Biochemist: The target is the UPF0235 protein DGU45_04640 from Planctomycetota, or possibly one domain of it: MSDDAEKPVEFPELKSTPEGIELSVRAIPGASRNSTGEIRQGALVVKVTTAPEKGKANRTICEVLSGTLGIPKSRIRLLRGEQSRRKTFLLMKITSNEVEEALRSHLE

The starting design is an 82-residue minibinder: SEEELAKEWKKQKEKLKELLKKFREIVKKKGIKDPDVLDIIRNIQARINYMERSPPEKEYVEFVKKTIKKYEKVLKKLEALQ

Modelled complex:
Amino acid sequence: MSDDAEKPVEFPELKSTPEGIELSVRAIPGASRNSTGEIRQGALVVKVTTAPEKGKANRTICEVLSGTLGIPKSRIRLLRGEQSRRKTFLLMKITSNEVEEALRSHLE
Amino acid sequence: SEEELAKEWKKQKEKLKELLKKFREIVKKKGIKDPDVLDIIRNIQARINYMERSPPEKEYVEFVKKTIKKYEKVLKKLEALQ
């Protein structure tokens, strides 16, 4: 039996609350494609192609999160950081383990 | 009804599984390396996983129907590429 060296999978910091899971996001607007898969200082980096126009980047971030996490946008709510690149989103009807499992294939 | 919802849930889950199979086949056949296409595979799998562990939900069925419609358009474009 050999112990393969496991590559550490870094997950974003997740905070459980009665309303759902709070996810820290670092937004990068004006990217070449919509994507996620990097962690920076506990935050999930979300790149979006939209310019940093008020509100438009936030909607695109919700679309990326919805696709990645496999939950409807109605379960994703921006809590803080509307005008900031560092944002907090509430994820409803999903557990921390489910968030991590959904992110696993993207965080390589 | 609850019975009708469960039937629709199973139907949509099977459609996702068929769509996943088609994407995997075309990626392999055409050697597609586009990260946006590979993300679609991951996104479909995430929805299948949700439906495997969750009881039927009407809102989620509608979410999946929209997802299938969206990705079927992408698949048609991929099938048209040389």

How does it sit?

Structural biologist: Its second helix runs from the target's Arg33, past Gly67, to a target helix bearing Glu98, Ser105 and His106. The binder's following loop and third helix meet the target loop from Gly70 to Arg75. All the structures and binding effects we discuss are computed by a model, not measured at the bench.

Biochemist: Each candidate mutates the incumbent, the best binder so far. Take Pro35Lys, in the second helix, where the proline rests against the target's Arg33. Should I expect better or worse binding?

Structural biologist: Worse; predicted binding drops. Lysine still touches Arg33, but it probably suffers from putting one positive charge beside another, and it lacks proline's rigidity.

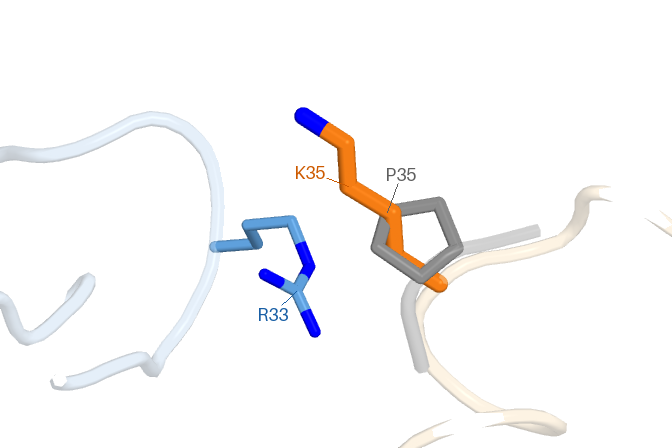
Pro35Lys beside the target's Arg33, with the old side chain gray, the new one orange and target residues blue. Dashes in these pictures mark polar contacts in a single prediction; the text counts only contacts that most of the models share.

Biochemist: Next door, Asp36 forms a salt bridge with the same arginine. Is Asp36His good or bad for binding?

Structural biologist: Very bad, in the model. Histidine finds no stable partner. The binder's Pro35 and Asn43 also lose the target's Arg33 and Gly67, though its Glu59 gains contact with Pro72. The disturbance seems to spread beyond the bridge.

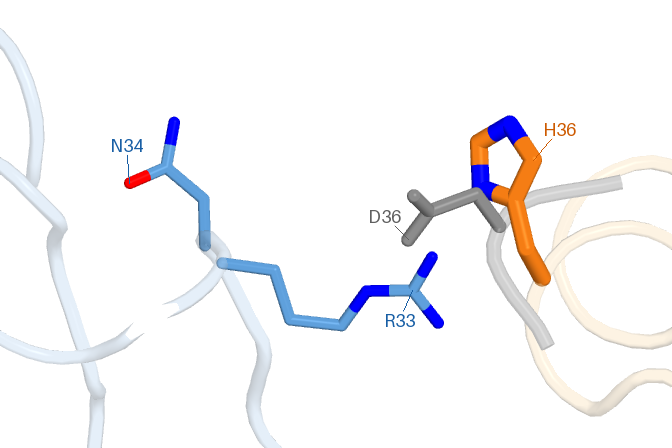
Asp36His with the target's Arg33 and Asn34.

Biochemist: And Asp36Glu, which lengthens that bridging side chain: enhancing, neutral or detrimental?

Structural biologist: Strongly detrimental, as predicted. Glutamate only grazes the target's Arg33. Its charge is the same, so the extra carbon presumably leaves the carboxylate poorly placed.

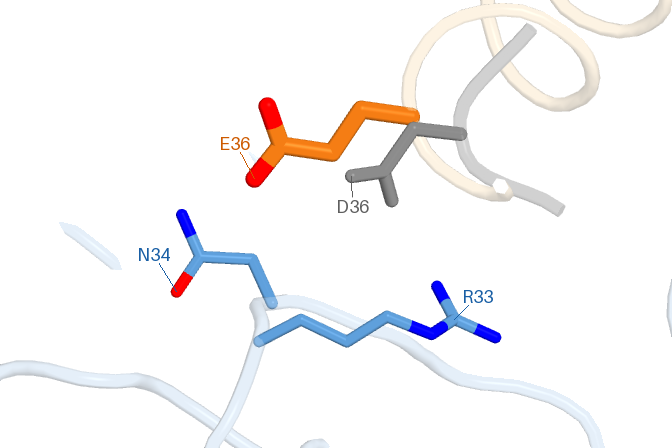
Asp36Glu with the target's Arg33 and Asn34.

Biochemist: Glu57, in the binder's loop, pairs with the target's Arg75. If I order Glu57Lys, does it bind better or worse than the incumbent?

Structural biologist: Far worse, by prediction. The model cannot place this candidate reliably, so there are no contacts to read. Reversing the charge likely turns attraction to Arg75 into repulsion.

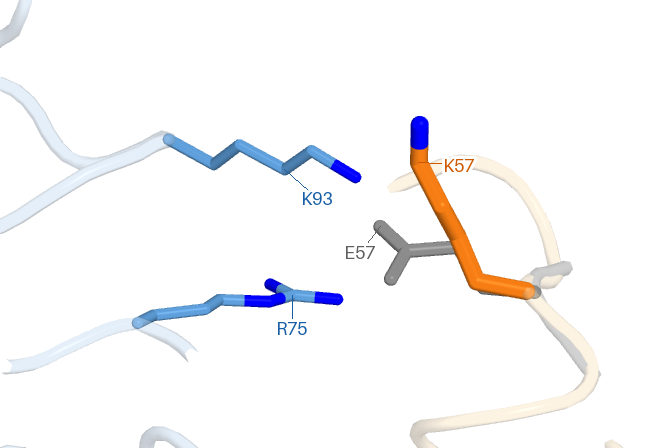
Glu57Lys, overlaid on the earlier design's pose, with the target's Arg75 and Lys93.

Biochemist: Arg47, in the second helix, hydrogen-bonds to the backbone of the target's Gly67 and lies against Gly70. Good or bad: Arg47Glu?

Structural biologist: The prediction is very bad, with no dependable binding arrangement. Gly67 sits at the end of a target helix, where exposed carbonyl oxygens would plausibly repel a carboxylate.

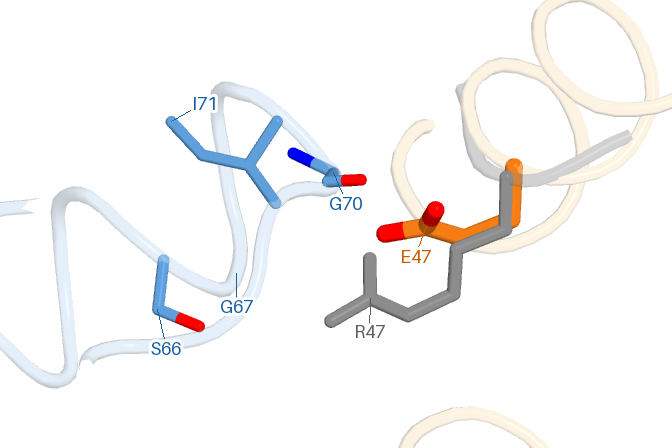
Arg47Glu, overlaid on the earlier design's pose, with the target's Ser66, Gly67, Gly70 and Ile71.

Biochemist: In the third helix, Glu59 hydrogen-bonds to the target's Ser74 and forms a salt bridge with Arg75. How would you classify Glu59Asp?

Structural biologist: Detrimental to computed affinity. Aspartate keeps the bridge but loses Ser74. Perhaps a shorter acid sits awkwardly here, holding its charge near the interface with fewer partners.

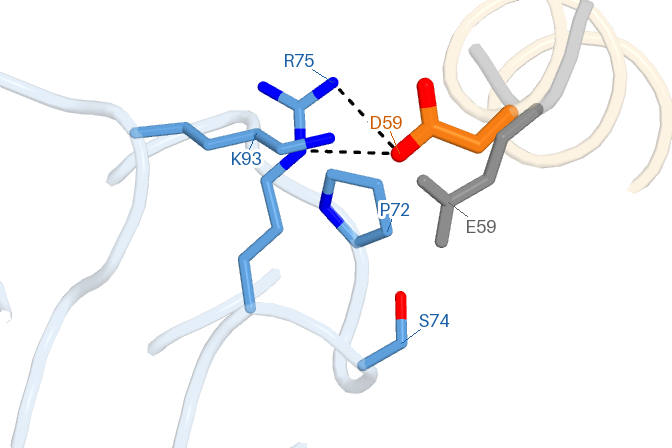
Glu59Asp with the target's Pro72, Ser74 and Arg75.

Biochemist: Its neighbor Tyr60 covers the target's Gly70 and Pro72 and hydrogen-bonds to the Gly70 backbone. Better or worse with Tyr60Phe?

Structural biologist: Much worse; modelled binding falls steeply. The ring still meets both residues, but the hydrogen bond goes, and the binder's Arg47 slips off Gly70. Only a hydroxyl is removed, which suggests that it helps hold the target loop in register.

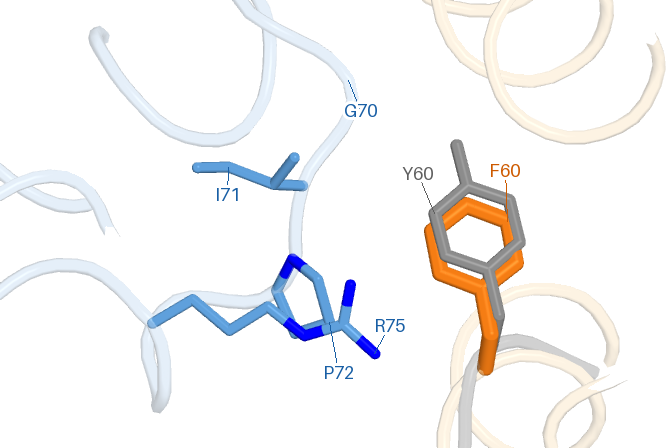
Tyr60Phe with the target's Gly70, Ile71, Pro72 and Arg75.

Biochemist: A turn further on, Phe63 lies across the target's Gly70, Ile71 and Pro72. Is Phe63Ile good or bad?

Structural biologist: Neither; the prediction is about level. Isoleucine just brushes Pro72, while the binder's Tyr50 picks up Gly70 and Pro72, possibly compensating. Its Arg47 loses Gly67 and Gly70, and its Glu59 loses Ser74. The incumbent stays.

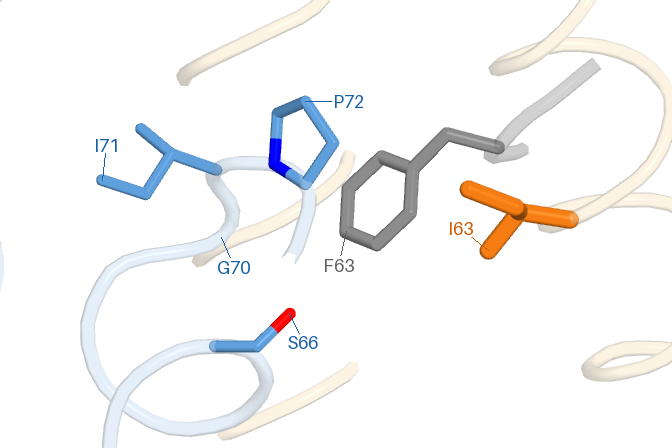
Phe63Ile with the target's Gly70, Ile71 and Pro72.

Biochemist: Back to Pro35, resting on the target's Arg33. Is Pro35Gly enhancing, neutral or detrimental?

Structural biologist: Detrimental, the model says, even though glycine's backbone hydrogen-bonds to Arg33. Both lysine and glycine fall short, so proline's ring may matter as a contact surface or as a brace near the start of the helix.

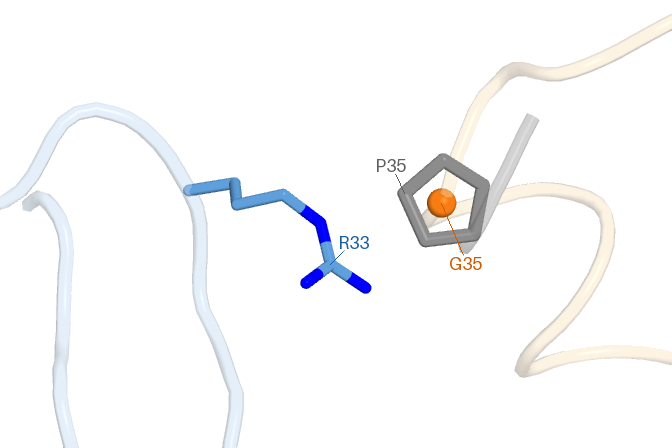
Pro35Gly with the target's Arg33.

Biochemist: Ser54, in the loop after the second helix, has no lasting contact with the target. Would Ser54Tyr bind better or worse?

Structural biologist: Better; predicted binding improves, and this becomes the incumbent. Tyrosine lies against the target's Glu98 and hydrogen-bonds to it, and the binder's Arg53 gains a salt bridge with Glu101. The longer side chain apparently spans a gap that serine cannot.

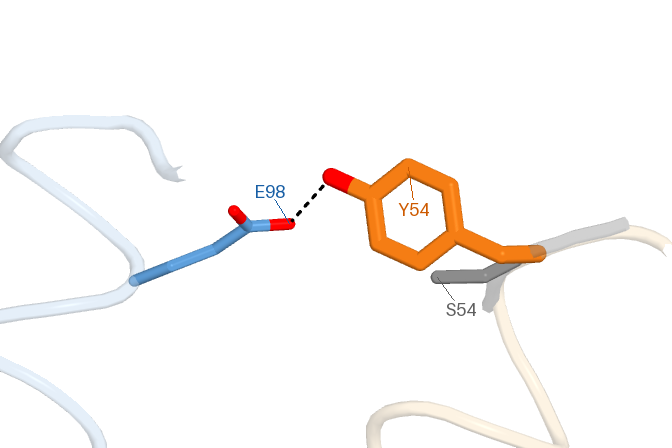
Ser54Tyr with the target's Glu98.

Biochemist: Arg53 now leans on the target's Glu98 and bridges to both Glu98 and Glu101. Good or bad: Arg53Ala?

Structural biologist: Very bad, by prediction, and no trustworthy complex emerges. Alanine has neither the reach nor the charge for that acidic patch, so it probably removes an anchor.

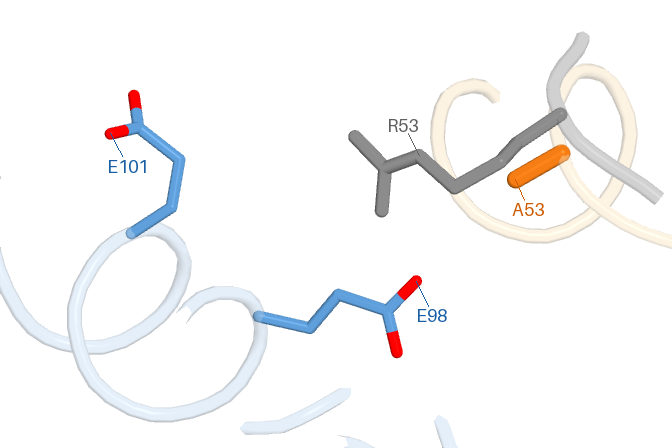
Arg53Ala with the target's Glu98 and Glu101.

Biochemist: Arg47 again, with its hydrogen bond to the target's Gly67 backbone and its contact with Gly70. What class is Arg47Ile?

Structural biologist: Enhancing, in the model, so it joins Ser54Tyr in the incumbent. Isoleucine only skims Gly70, and the contacts don't explain the gain. Taken with the glutamate result, it suggests that this spot can do without a positive charge but rejects a negative one.

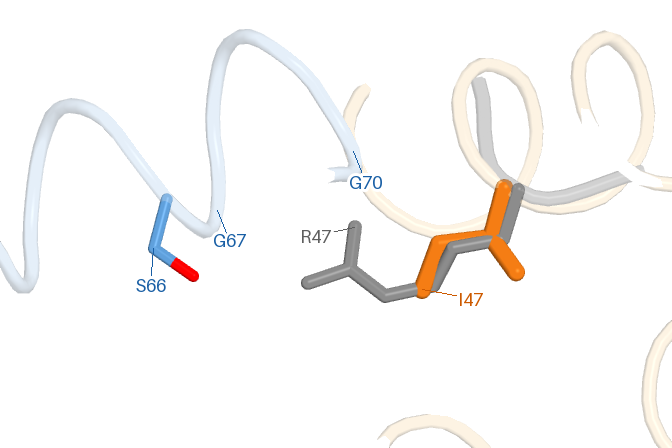
Arg47Ile with the target's Ser66, Gly67 and Gly70.

Biochemist: Asp36 still pairs with the target's Arg33. If I order Asp36Tyr, is binding better or worse?

Structural biologist: Worse; expect it to drop. Tyrosine lies against Arg33, but the original bridge is gone and the binder's Asp39 loses its own bridge to that arginine. The bulky ring may be displacing Arg33.

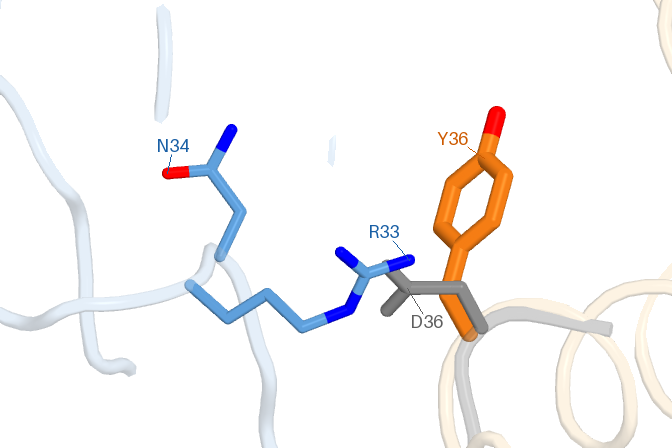
Asp36Tyr with the target's Arg33 and Asn34.

Biochemist: Asn43, midway along the second helix, touches the target's Gly67 and now hydrogen-bonds to His106. Is Asn43Val good or bad?

Structural biologist: Very bad for computed binding. Valine makes only glancing contact with Gly67 and Gly70. The binder's Pro35 and Asp39 let go of Arg33, with Asp39 turning to His106, while its Arg42 trades His106 for Ala102 and the Thr68 backbone. Asparagine's amide likely keeps this helix aligned.

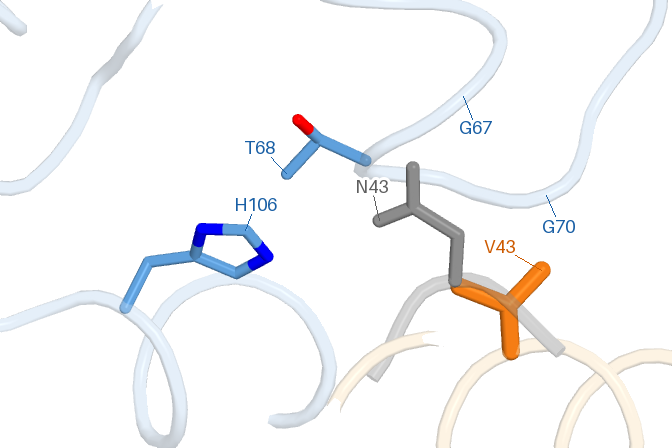
Asn43Val with the target's Gly67, Thr68, Gly70 and His106.

Biochemist: In the same helix, Ala46 only just reaches the target's Thr68, Leu69 and Gly70. Enhancing, neutral or detrimental for Ala46Pro?

Structural biologist: Enhancing, as modelled, and the incumbent takes it up. Proline nestles against the target's Ala102, and the binder's Ile47 settles onto Gly70. Proline usually strains a helix, but here its ring, or a small bend, may bring the surfaces closer.

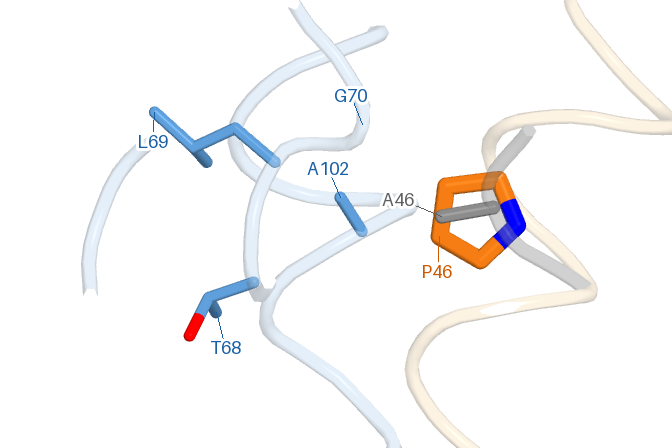
Ala46Pro with the target's Thr68, Leu69, Gly70 and Ala102.

Biochemist: Phe63 still covers the target's Gly70, Ile71 and Pro72. Better or worse with Phe63Ala?

Structural biologist: Far worse, by prediction; the model settles on no convincing arrangement. A methyl group presumably leaves bare too much of the loop that the ring covers.

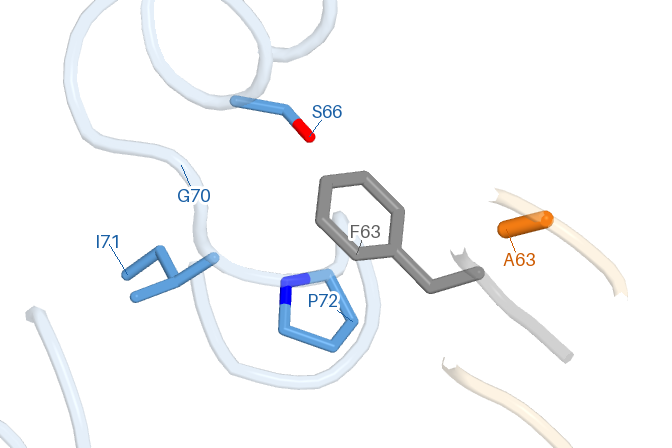
Phe63Ala with the target's Gly70, Ile71 and Pro72.

Biochemist: What about Asp36Leu, replacing the acid that bridges to the target's Arg33? Good or bad?

Structural biologist: Neither, in the model, and the incumbent keeps aspartate. Leucine has no persistent target contact, so the bridge looks dispensable in this design. Its loss alone cannot account for histidine, glutamate and tyrosine faring poorly. Shape may matter, and those candidates also come from earlier incumbents.

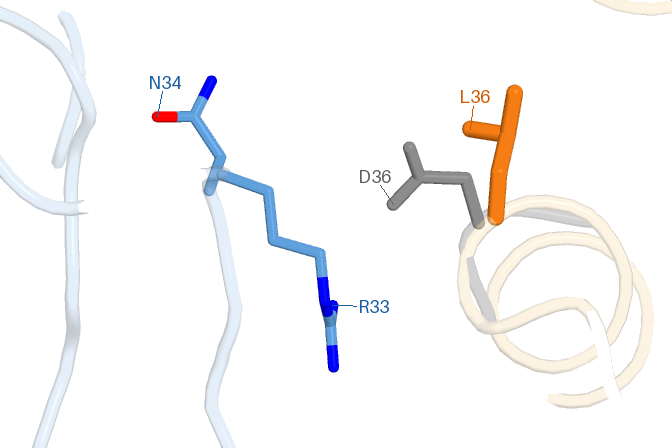
Asp36Leu with the target's Arg33 and Asn34.

Biochemist: Glu59 holds the target's Ser74 and Arg75. How do you classify Glu59Leu?

Structural biologist: Neutral for predicted affinity, so glutamate stays. Leucine gives up both interactions and forms no lasting replacement. The earlier aspartate penalty may therefore reflect an awkward charge or a weaker helix former more than a lost hydrogen bond, though the incumbent has changed since.

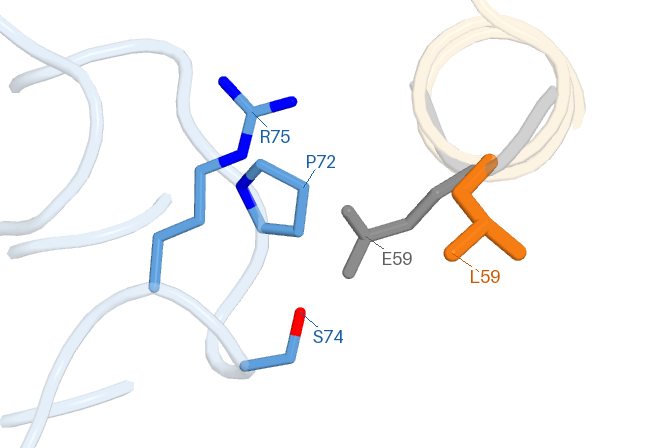
Glu59Leu with the target's Pro72, Ser74 and Arg75.

Biochemist: Suppose I order Phe63Ile on the present incumbent, where the ring still spans the target's Gly70, Ile71 and Pro72. Better or worse?

Structural biologist: Much worse, the model predicts, with no reliable placement on the target. The same mutation is neutral in the starting design. Perhaps the intervening mutations prevent the rearrangement that compensates there, but without contacts to inspect that is a guess.

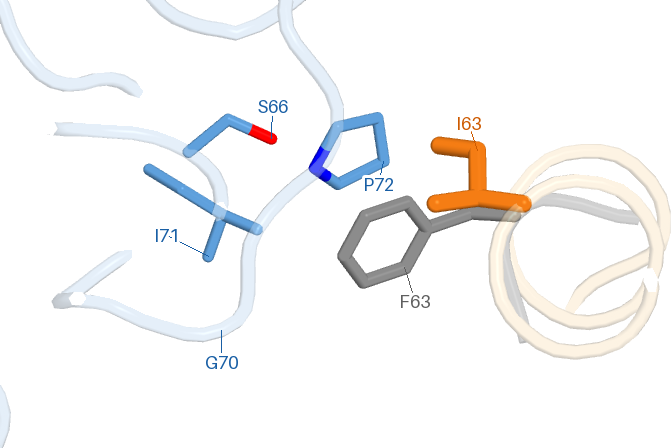
Phe63Ile, overlaid on the earlier design's pose, with the target's Gly70, Ile71 and Pro72.

Biochemist: Which design comes out best overall?

Structural biologist: The one carrying Ala46Pro+Arg47Ile+Ser54Tyr. It is predicted to bind far better than the start, and the model is confident about its interface.

Its sequence is: SEEELAKEWKKQKEKLKELLKKFREIVKKKGIKDPDVLDIIRNIQPIINYMERYPPEKEYVEFVKKTIKKYEKVLKKLEALQ

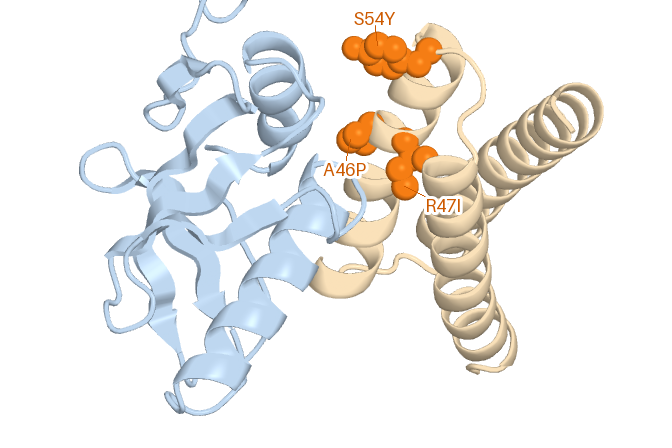
The whole final complex, with the target pale blue, the binder pale orange and side chains that differ from the start as orange spheres.

Biochemist: So what does this target want from a binder?

Structural biologist: The predictions favor aromatic cover for the target loop from Gly70 to Pro72, supplied by the binder's Phe63 and by Tyr60 with its hydroxyl intact. They favor complementary charges on either side: binder Arg53 facing the target's Glu98 and Glu101, with Tyr54 alongside, and binder Glu57 facing Arg75. Along the second helix, they favor the polar Asn43 by the target's Gly67 and His106, compact nonpolar Pro46 and Ile47 against its Ala102 and Gly70, and Pro35 by its Arg33.

The binder's Tyr50, Arg42 and Asp39 also contact the target, but no candidate tests them. Its Asp36 and Glu59 can each give way to leucine with little predicted change, yet swapping either for the other acid is unfavorable. The predictions also argue against a positive charge at binder position 57, a negative one at 47, rings at 36, valine at 43, lysine or glycine at 35, and trimming the side chains at 53, 60 or 63, even where an earlier design tolerates it.